Target, DUF294_C domain-containing protein from Hymenolepididae (the sequence may be one domain of it): MKGSMSKLGCPYEQYKSLLEESDYILDIYERSRTDESKYPLGFMKYVYERLLRSINGFVNKAGILQSQLSHFDPSIRLRSSAIDGDFSIPCGEALQKLHKSIGRLEGYRDKIDTLIHK

Starting binder, a 67-residue minibinder: PPLPPLTDQDLADLLFIRENMDEYLGDGEDIDPRDPETQRFRRAMVRVFDKYGDQVEAAFEEAERLQ

The structures here are computed models, and the binding outcomes are predictions derived from those models, not laboratory measurements.

### Trial 1: R42H/E57D

The first candidate carries two mutations, R42H in the binder's second helix and E57D in its third. Together they are predicted to be helpful, and both carry forward into the parent sequence.

In the starting binder, R42 lies against target Y24 and D27 and forms a salt bridge with D27. H42 keeps both neighbors and replaces the salt bridge with a hydrogen bond to D27. At position 57, the glutamate side chain hydrogen-bonds to the backbone of target F43 and M44. The shorter aspartate keeps those bonds, but now rests against G42 and M44 instead of F43. Both positions therefore keep a polar link to the target. Because the mutations arrive together, the gain can't be assigned to either one.

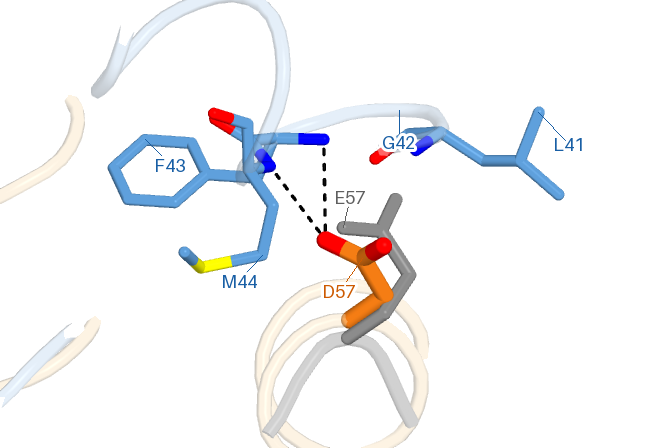
Close-up of E57D, with the old side chain in gray, the new one in orange and target residues L41, G42, F43 and M44 in blue. Only one of the repeated predictions is pictured each time, with dashes for its possible hydrogen bonds; the text follows the consensus of the predictions, so the two can differ.

### Trial 2: M21I

This candidate changes one residue in the first helix, M21I. It outperforms the parent sequence in silico, so I21 joins H42 and D57 in the new parent.

M21 sits against target F43, Y46 and R50. I21 keeps all three contacts and adds V47. A likely reason for the gain is that a branched, purely hydrocarbon side chain suits this largely apolar patch. Nearby, binder D22 gains contact with Y46 and R50, while binder I17 loses its contact with F43. This mutation was made alone, so the predicted improvement belongs to it.

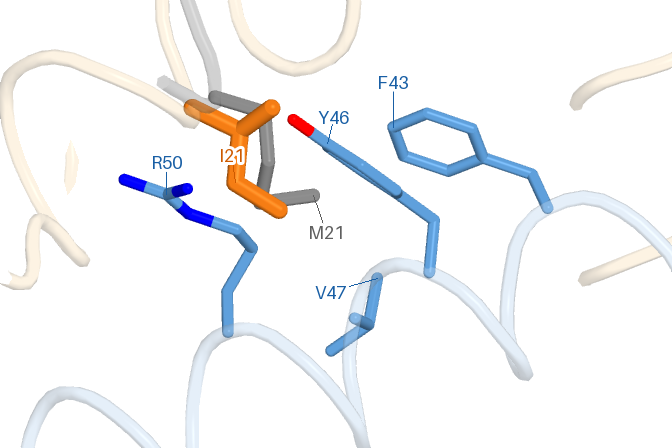
Close-up of M21I with target residues F43, Y46, V47 and R50.

### Trial 3: L25M/P33M

Here two loop residues become methionine: L25M and P33M. Predicted affinity is lower, and the parent sequence stays as it was.

L25 touches target Y24, I28, R50 and L51, and its backbone hydrogen-bonds to R50. M25 keeps most of this but loses Y24. P33 rests on target E20 and E21; M33 touches E20 and Y24 instead. The largest change is at a residue that wasn't mutated: binder R34 loses its salt bridges with target E13 and E20. That loss may explain the drop, though the pair doesn't show which mutation causes it.

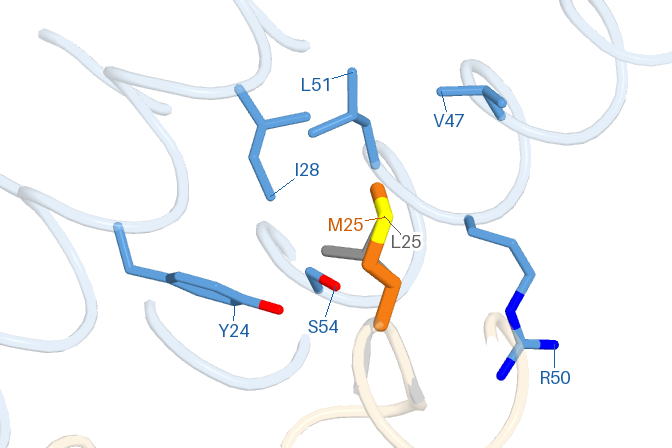
Close-up of L25M with target residues Y24, I28, V47, R50, L51 and S54.

### Trial 4: D22N/D27E

The next candidate combines D22N, in the first helix, with D27E, in the loop that follows. Predicted binding is unchanged, and neither mutation is kept.

D22 makes a salt bridge with target R50 and a hydrogen bond to target Y46, while its backbone also hydrogen-bonds to R50. N22 has no charge, so the salt bridge goes, but both hydrogen bonds remain. Those surviving bonds may be why the loss costs so little. D27 has only a slight contact with target R53, and E27 has an equally slight one with R50. A small effect from one mutation could still be hiding an opposite effect from the other.

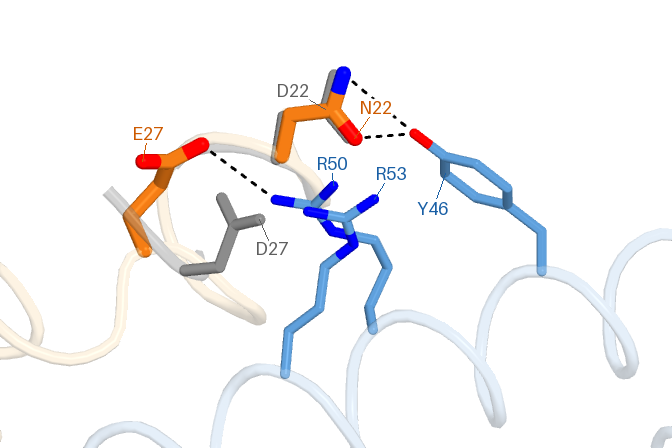
Close-up of D22N and D27E with target residues Y46, R50 and R53.

### Trial 5: R34F

A single loop mutation, R34F, is predicted to be very harmful. The parent sequence keeps R34.

R34 forms salt bridges with target E13 and E20 and lies along E20. With phenylalanine in its place, the model no longer settles on a reliable placement for the binder, so F34 has no contacts worth interpreting. The likely problem is an apolar ring facing an acidic surface, where it can neither balance the charge nor form a side-chain hydrogen bond.

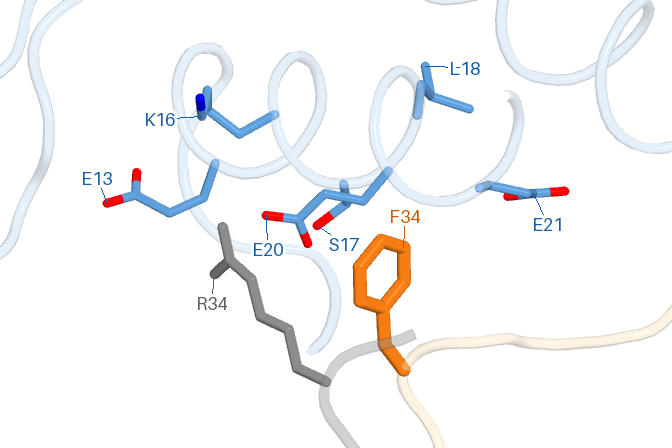
Close-up of R34F with target residues E13, K16, S17, L18, E20 and E21.

### Trial 6: D50K

D50K reverses a charge in the second helix. The candidate strongly underperforms the parent sequence in silico and is set aside.

D50 has one recorded role, a salt bridge with target R31. Lysine is positively charged, as R31 is, so attraction would probably give way to repulsion. The model finds no dependable placement for this binder, which means the new side chain's surroundings can't be read in detail.

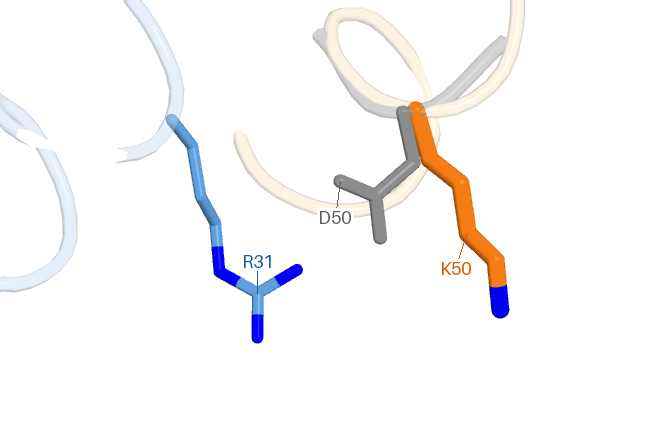
Close-up of D50K, with the variant laid onto the earlier design's pose, and target residue R31.

### Trial 7: F49Y

F49Y adds a single hydroxyl group to a ring in the second helix. It is expected to hurt binding badly, and F49 stays in the parent sequence.

F49 lies against target R31, S32 and M44. In the candidate's model the binder sits differently on the target, and Y49 meets Y39, P40 and F43 instead. The added polarity may be poorly accommodated at the original site, but the contacts don't prove that this is what moves the binder.

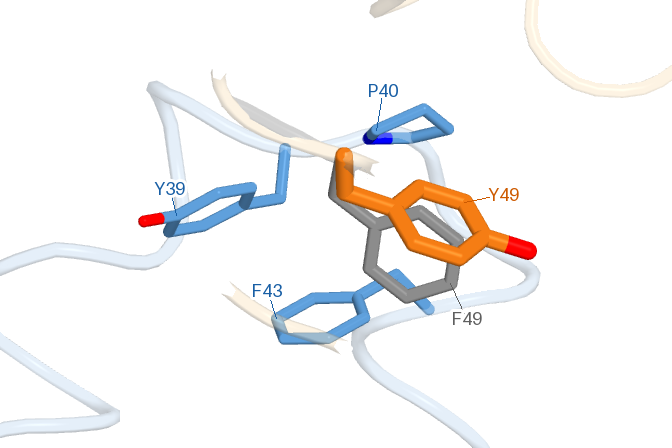
Close-up of F49Y, with the old binder laid onto the new pose, and target residues Y39, P40 and F43.

### Trial 8: R34Y/F41V

This candidate pairs R34Y, in the loop, with F41V, in the second helix. Predicted affinity is far lower, and both mutations are dropped.

R34 again gives up its salt bridges with target E13 and E20. F41 has only a light contact with target Y24, and valine is smaller. No trustworthy placement emerges, so neither new side chain has readable contacts. The result agrees with R34F, where an aromatic residue at position 34 also fails, but this pair alone can't separate the two effects.

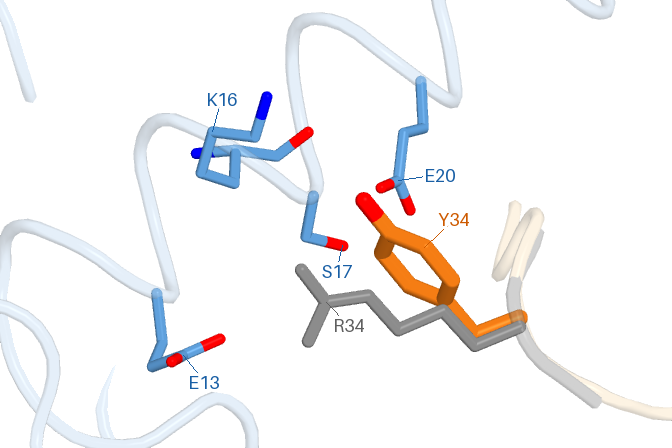
Close-up of R34Y, with the variant laid onto the earlier design's pose, and target residues E13, K16, S17 and E20.

### Trial 9: I21E/Q67L

I21E, in the first helix, is combined with Q67L at the binder's last residue. The pair is predicted to be severely harmful, so I21 and Q67 remain.

I21 touches target F43, Y46, V47 and R50, whereas Q67 has no steady contact with the target. Glutamate would bring a negative charge into a mostly apolar patch, which is the more likely source of trouble even with R50 nearby. The model offers no reliable placement, and Q67L was not tested separately.

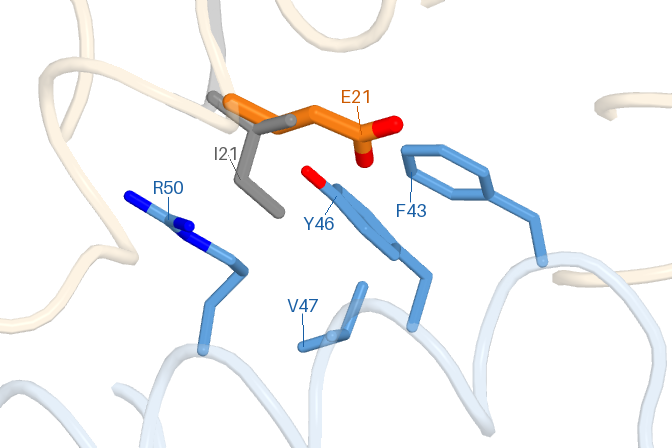
Close-up of I21E, with the variant laid onto the earlier design's pose, and target residues F43, Y46, V47 and R50.

### Trial 10: R34Q/D54E

The mutations here are R34Q and D54E, both in loops. Predicted binding is essentially unchanged, and the parent sequence is retained.

Q34 loses the salt bridges with target E13 and E20 but forms a hydrogen bond to E20. That polar link may be enough to make the change tolerable. D54 touches target T34 and sits near E36, which has the same negative charge. E54 makes only slight contact with T34 and D35. As the two were tested together, the result shows that the combination is tolerated, not that each mutation is neutral.

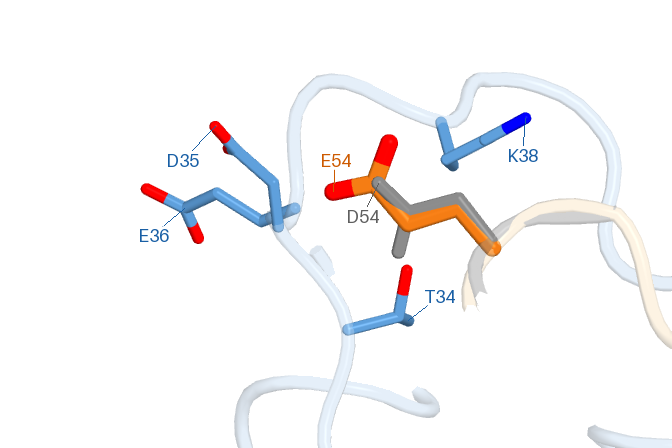
Close-up of D54E with target residues T34, D35, E36 and K38.

### Trial 11: L25G/D57S

L25G removes a loop side chain, and D57S shortens one in the third helix. The candidate is expected to bind much less well, and neither change is adopted.

L25 loses its side-chain contacts with target Y24, I28, R50 and L51; the backbone of G25 hydrogen-bonds to S54 instead. S57 loses the hydrogen bonds that D57 makes to the target backbone and only grazes L41 and M44. The binder also shifts. Losing the apolar side chain at position 25 is a plausible cause, but the pair doesn't isolate it.

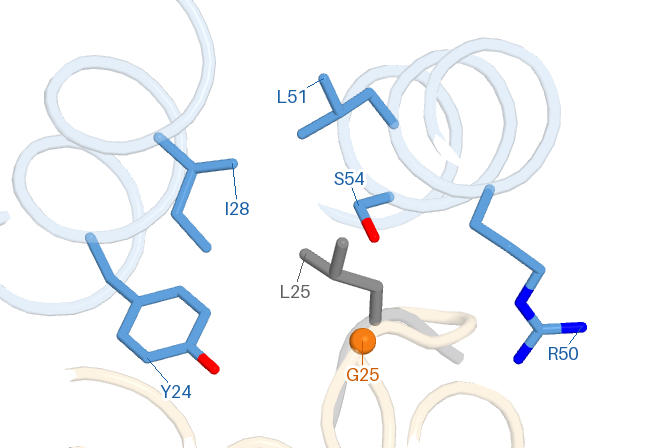
Close-up of L25G with target residues Y24, I28, R50, L51 and S54.

### Trial 12: I21L

I21L exchanges one branched hydrocarbon side chain for another. It is predicted to be harmless but brings no gain, so I21 stays.

L21 touches the same four target residues as I21: F43, Y46, V47 and R50. Around it, binder I17 regains F43, while D22 loses its hydrogen bond to Y46. The shared apolar character of the two side chains probably explains the similar result.

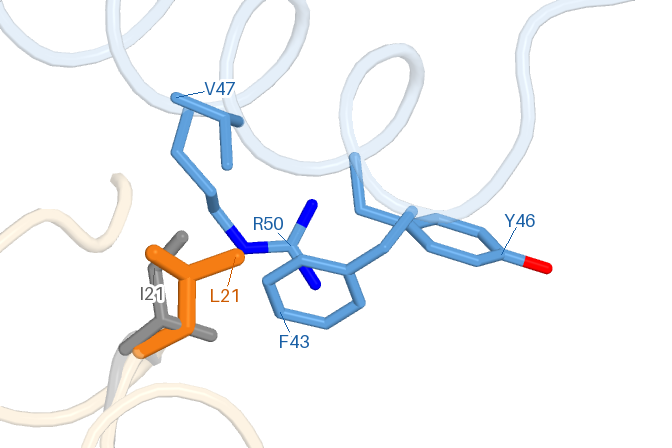
Close-up of I21L with target residues F43, Y46, V47 and R50.

### Trial 13: Y24F/D27E

Y24F, in the first helix, is tested with D27E, in the next loop. The pair leaves predicted affinity about the same, and the parent sequence is unaltered.

Binder Y24 hydrogen-bonds to target Y24 through its backbone, and F24 keeps that bond. The lost hydroxyl has no recorded contact with the target, which fits the flat result. E27 makes fuller contact with target R53 than D27 does, yet no overall benefit appears.

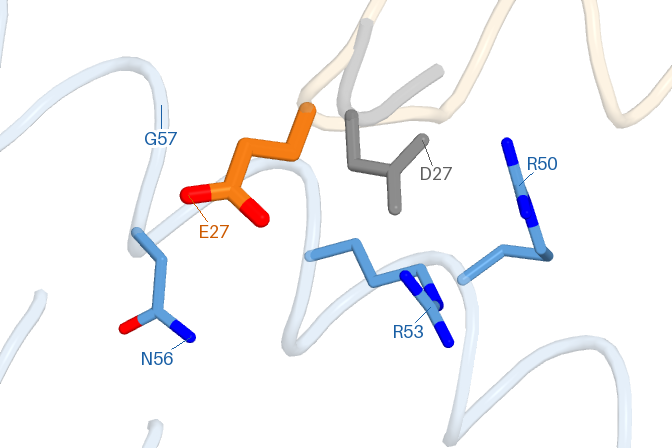
Close-up of D27E with target residues R50, R53, N56 and G57.

### Trial 14: H42Y

H42Y replaces one ring with a larger one in the second helix. Predicted binding is sharply reduced, and H42 is retained.

H42 lies against target Y24, D27 and I28 and hydrogen-bonds to D27. The model can't place the tyrosine candidate reliably. One possible reason is charge: arginine is positive and histidine can be, which suits acidic D27, while tyrosine offers no positive charge.

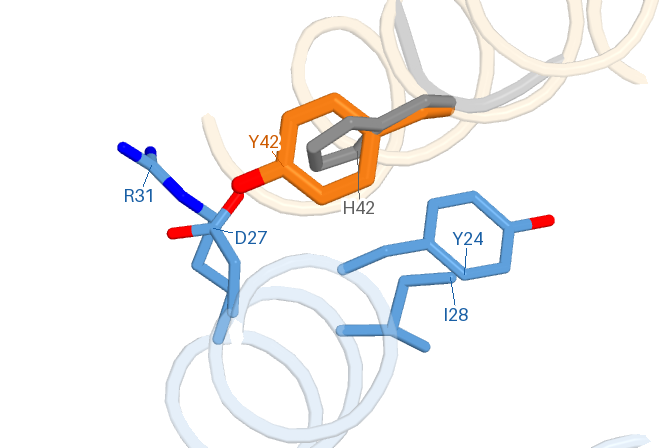
Close-up of H42Y, with the variant laid onto the earlier design's pose, and target residues Y24, D27, I28 and R31.

### Trial 15: D50E

D50E keeps the negative charge but lengthens the side chain. Even so, it is predicted to be highly harmful, and D50 stays in place.

The salt bridge with target R31 disappears, and E50 has just a slight contact with target Y39. Binder L25 also loses I28. The extra length may be what this site can't accommodate. Together with D50K, this result suggests that negative charge alone is not sufficient here.

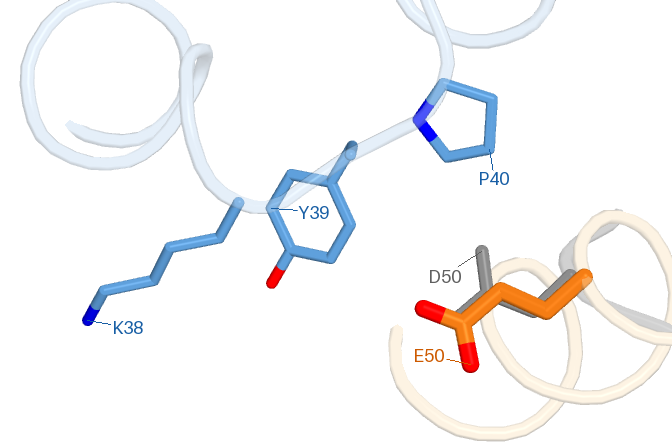
Close-up of D50E, with the old binder laid onto the new pose, and target residues K38, Y39 and P40.

### Trial 16: L25N/V46Q

L25N and V46Q each replace an apolar side chain with a polar one. The candidate falls far below the parent sequence in silico and is rejected.

L25 touches target Y24, I28, R50 and L51, while V46 lies against target R31. Neither replacement has a dependable modeled position. Loss of apolar contact is a reasonable explanation, but the damage can't be divided between the two sites.

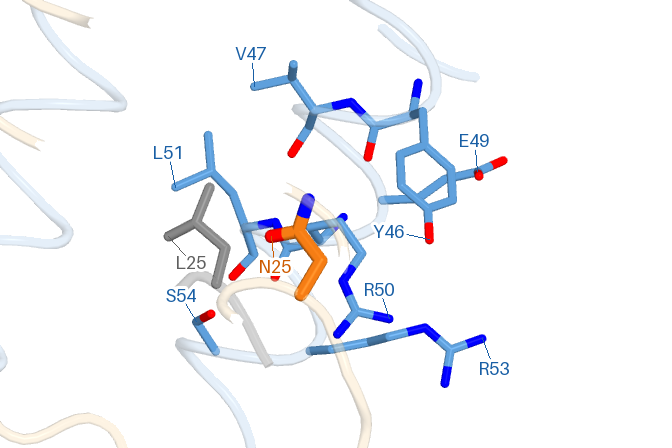
Close-up of L25N, with the variant laid onto the earlier design's pose, and target residues Y46, V47, E49, R50, L51, R53 and S54.

### Trial 17: R18E/P33F

R18E reverses a charge in the first helix, and P33F puts a large ring in the loop. They are expected to hurt greatly in combination, so the parent sequence keeps R18 and P33.

R18 touches target F43, and P33 rests on target E20 and E21. An apolar ring beside two acidic residues looks unfavorable, but the model gives no reliable placement. The contacts don't reveal which mutation does the damage.

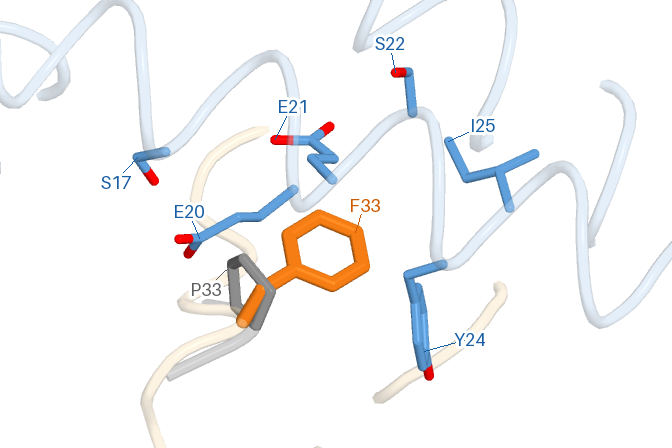
Close-up of P33F, with the variant laid onto the earlier design's pose, and target residues S17, E20, E21, S22, Y24 and I25.

### Trial 18: D54N/D57S

This candidate removes two negative charges, with D54N in a loop and D57S in the third helix. Predicted binding is much the same, and neither mutation is kept.

N54 still touches target T34 and no longer places a like charge near E36. S57 gives up the bonds to the backbone of G42, F43 and M44 but hydrogen-bonds to that of L41. This remaining link may soften the loss. D57S is tolerated in this pairing, which makes L25G the stronger suspect in the earlier L25G/D57S failure.

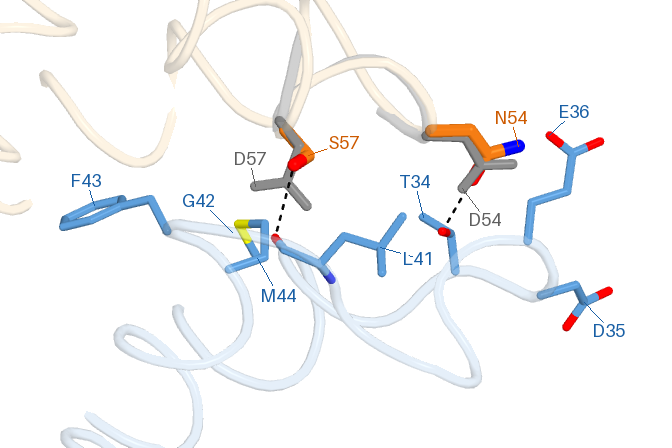
Close-up of D57S and D54N with target residues T34, D35, E36, L41, G42, F43 and M44.

### Trial 19: D57E

D57E restores the starting residue at position 57 within the current parent sequence. It is predicted to be neutral, so D57 remains.

E57 hydrogen-bonds to the backbone of target L41 and touches L41 and M44, replacing D57's bonds to the backbone of G42, F43 and M44. Binder I17 and F60 also gain contacts, with F43 and M44 respectively. Either acid appears able to serve here, probably because both can hydrogen-bond to the target's backbone.

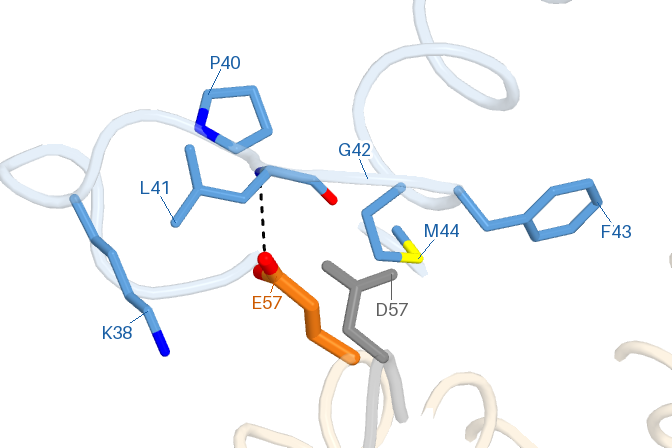
Close-up of D57E with target residues K38, P40, L41, G42, F43 and M44.

### The overall best

The best design is the starting binder with R42H, E57D and M21I. It is predicted to outperform the start by a large margin.

Final binder: PPLPPLTDQDLADLLFIRENIDEYLGDGEDIDPRDPETQRFHRAMVRVFDKYGDQVDAAFEEAERLQ

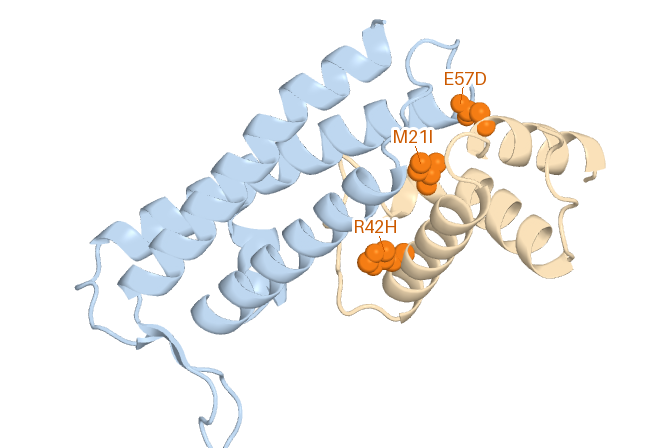
The whole final complex, with the target in pale blue, the binder in pale orange and the side chains that differ from the start as orange spheres.

### What this target wants from a binder

The predictions favor a branched apolar side chain at binder position 21, against target F43, Y46, V47 and R50. Isoleucine and leucine perform alike, isoleucine beats methionine, and glutamate fails in a pair. Leucine is also the safest choice at position 25, near target Y24, I28, R50 and L51, although every replacement there was tested alongside another mutation.

Position 34 faces acidic E13 and E20. Arginine suits it, and glutamine is tolerated in a pair, but phenylalanine is strongly disfavored. Position 42 needs a side chain compatible with target D27: histidine works, arginine served in the starting binder, and tyrosine fails.

Two positions in the second helix look especially strict. Aspartate is favored at 50, opposite target R31, since both lysine and the longer glutamate fail. Phenylalanine is favored at 49, where even an added hydroxyl is predicted to be costly.

Other positions are more forgiving. Position 57 accepts aspartate or glutamate, and serine in one pair. Changes at 22, 24, 27 and 54 also pass without clear effect, though only in pairs. The main things to avoid are charge in the apolar patch around F43 and V47, aromatic residues facing E13 and E20, and any change that gives up the salt bridge with R31.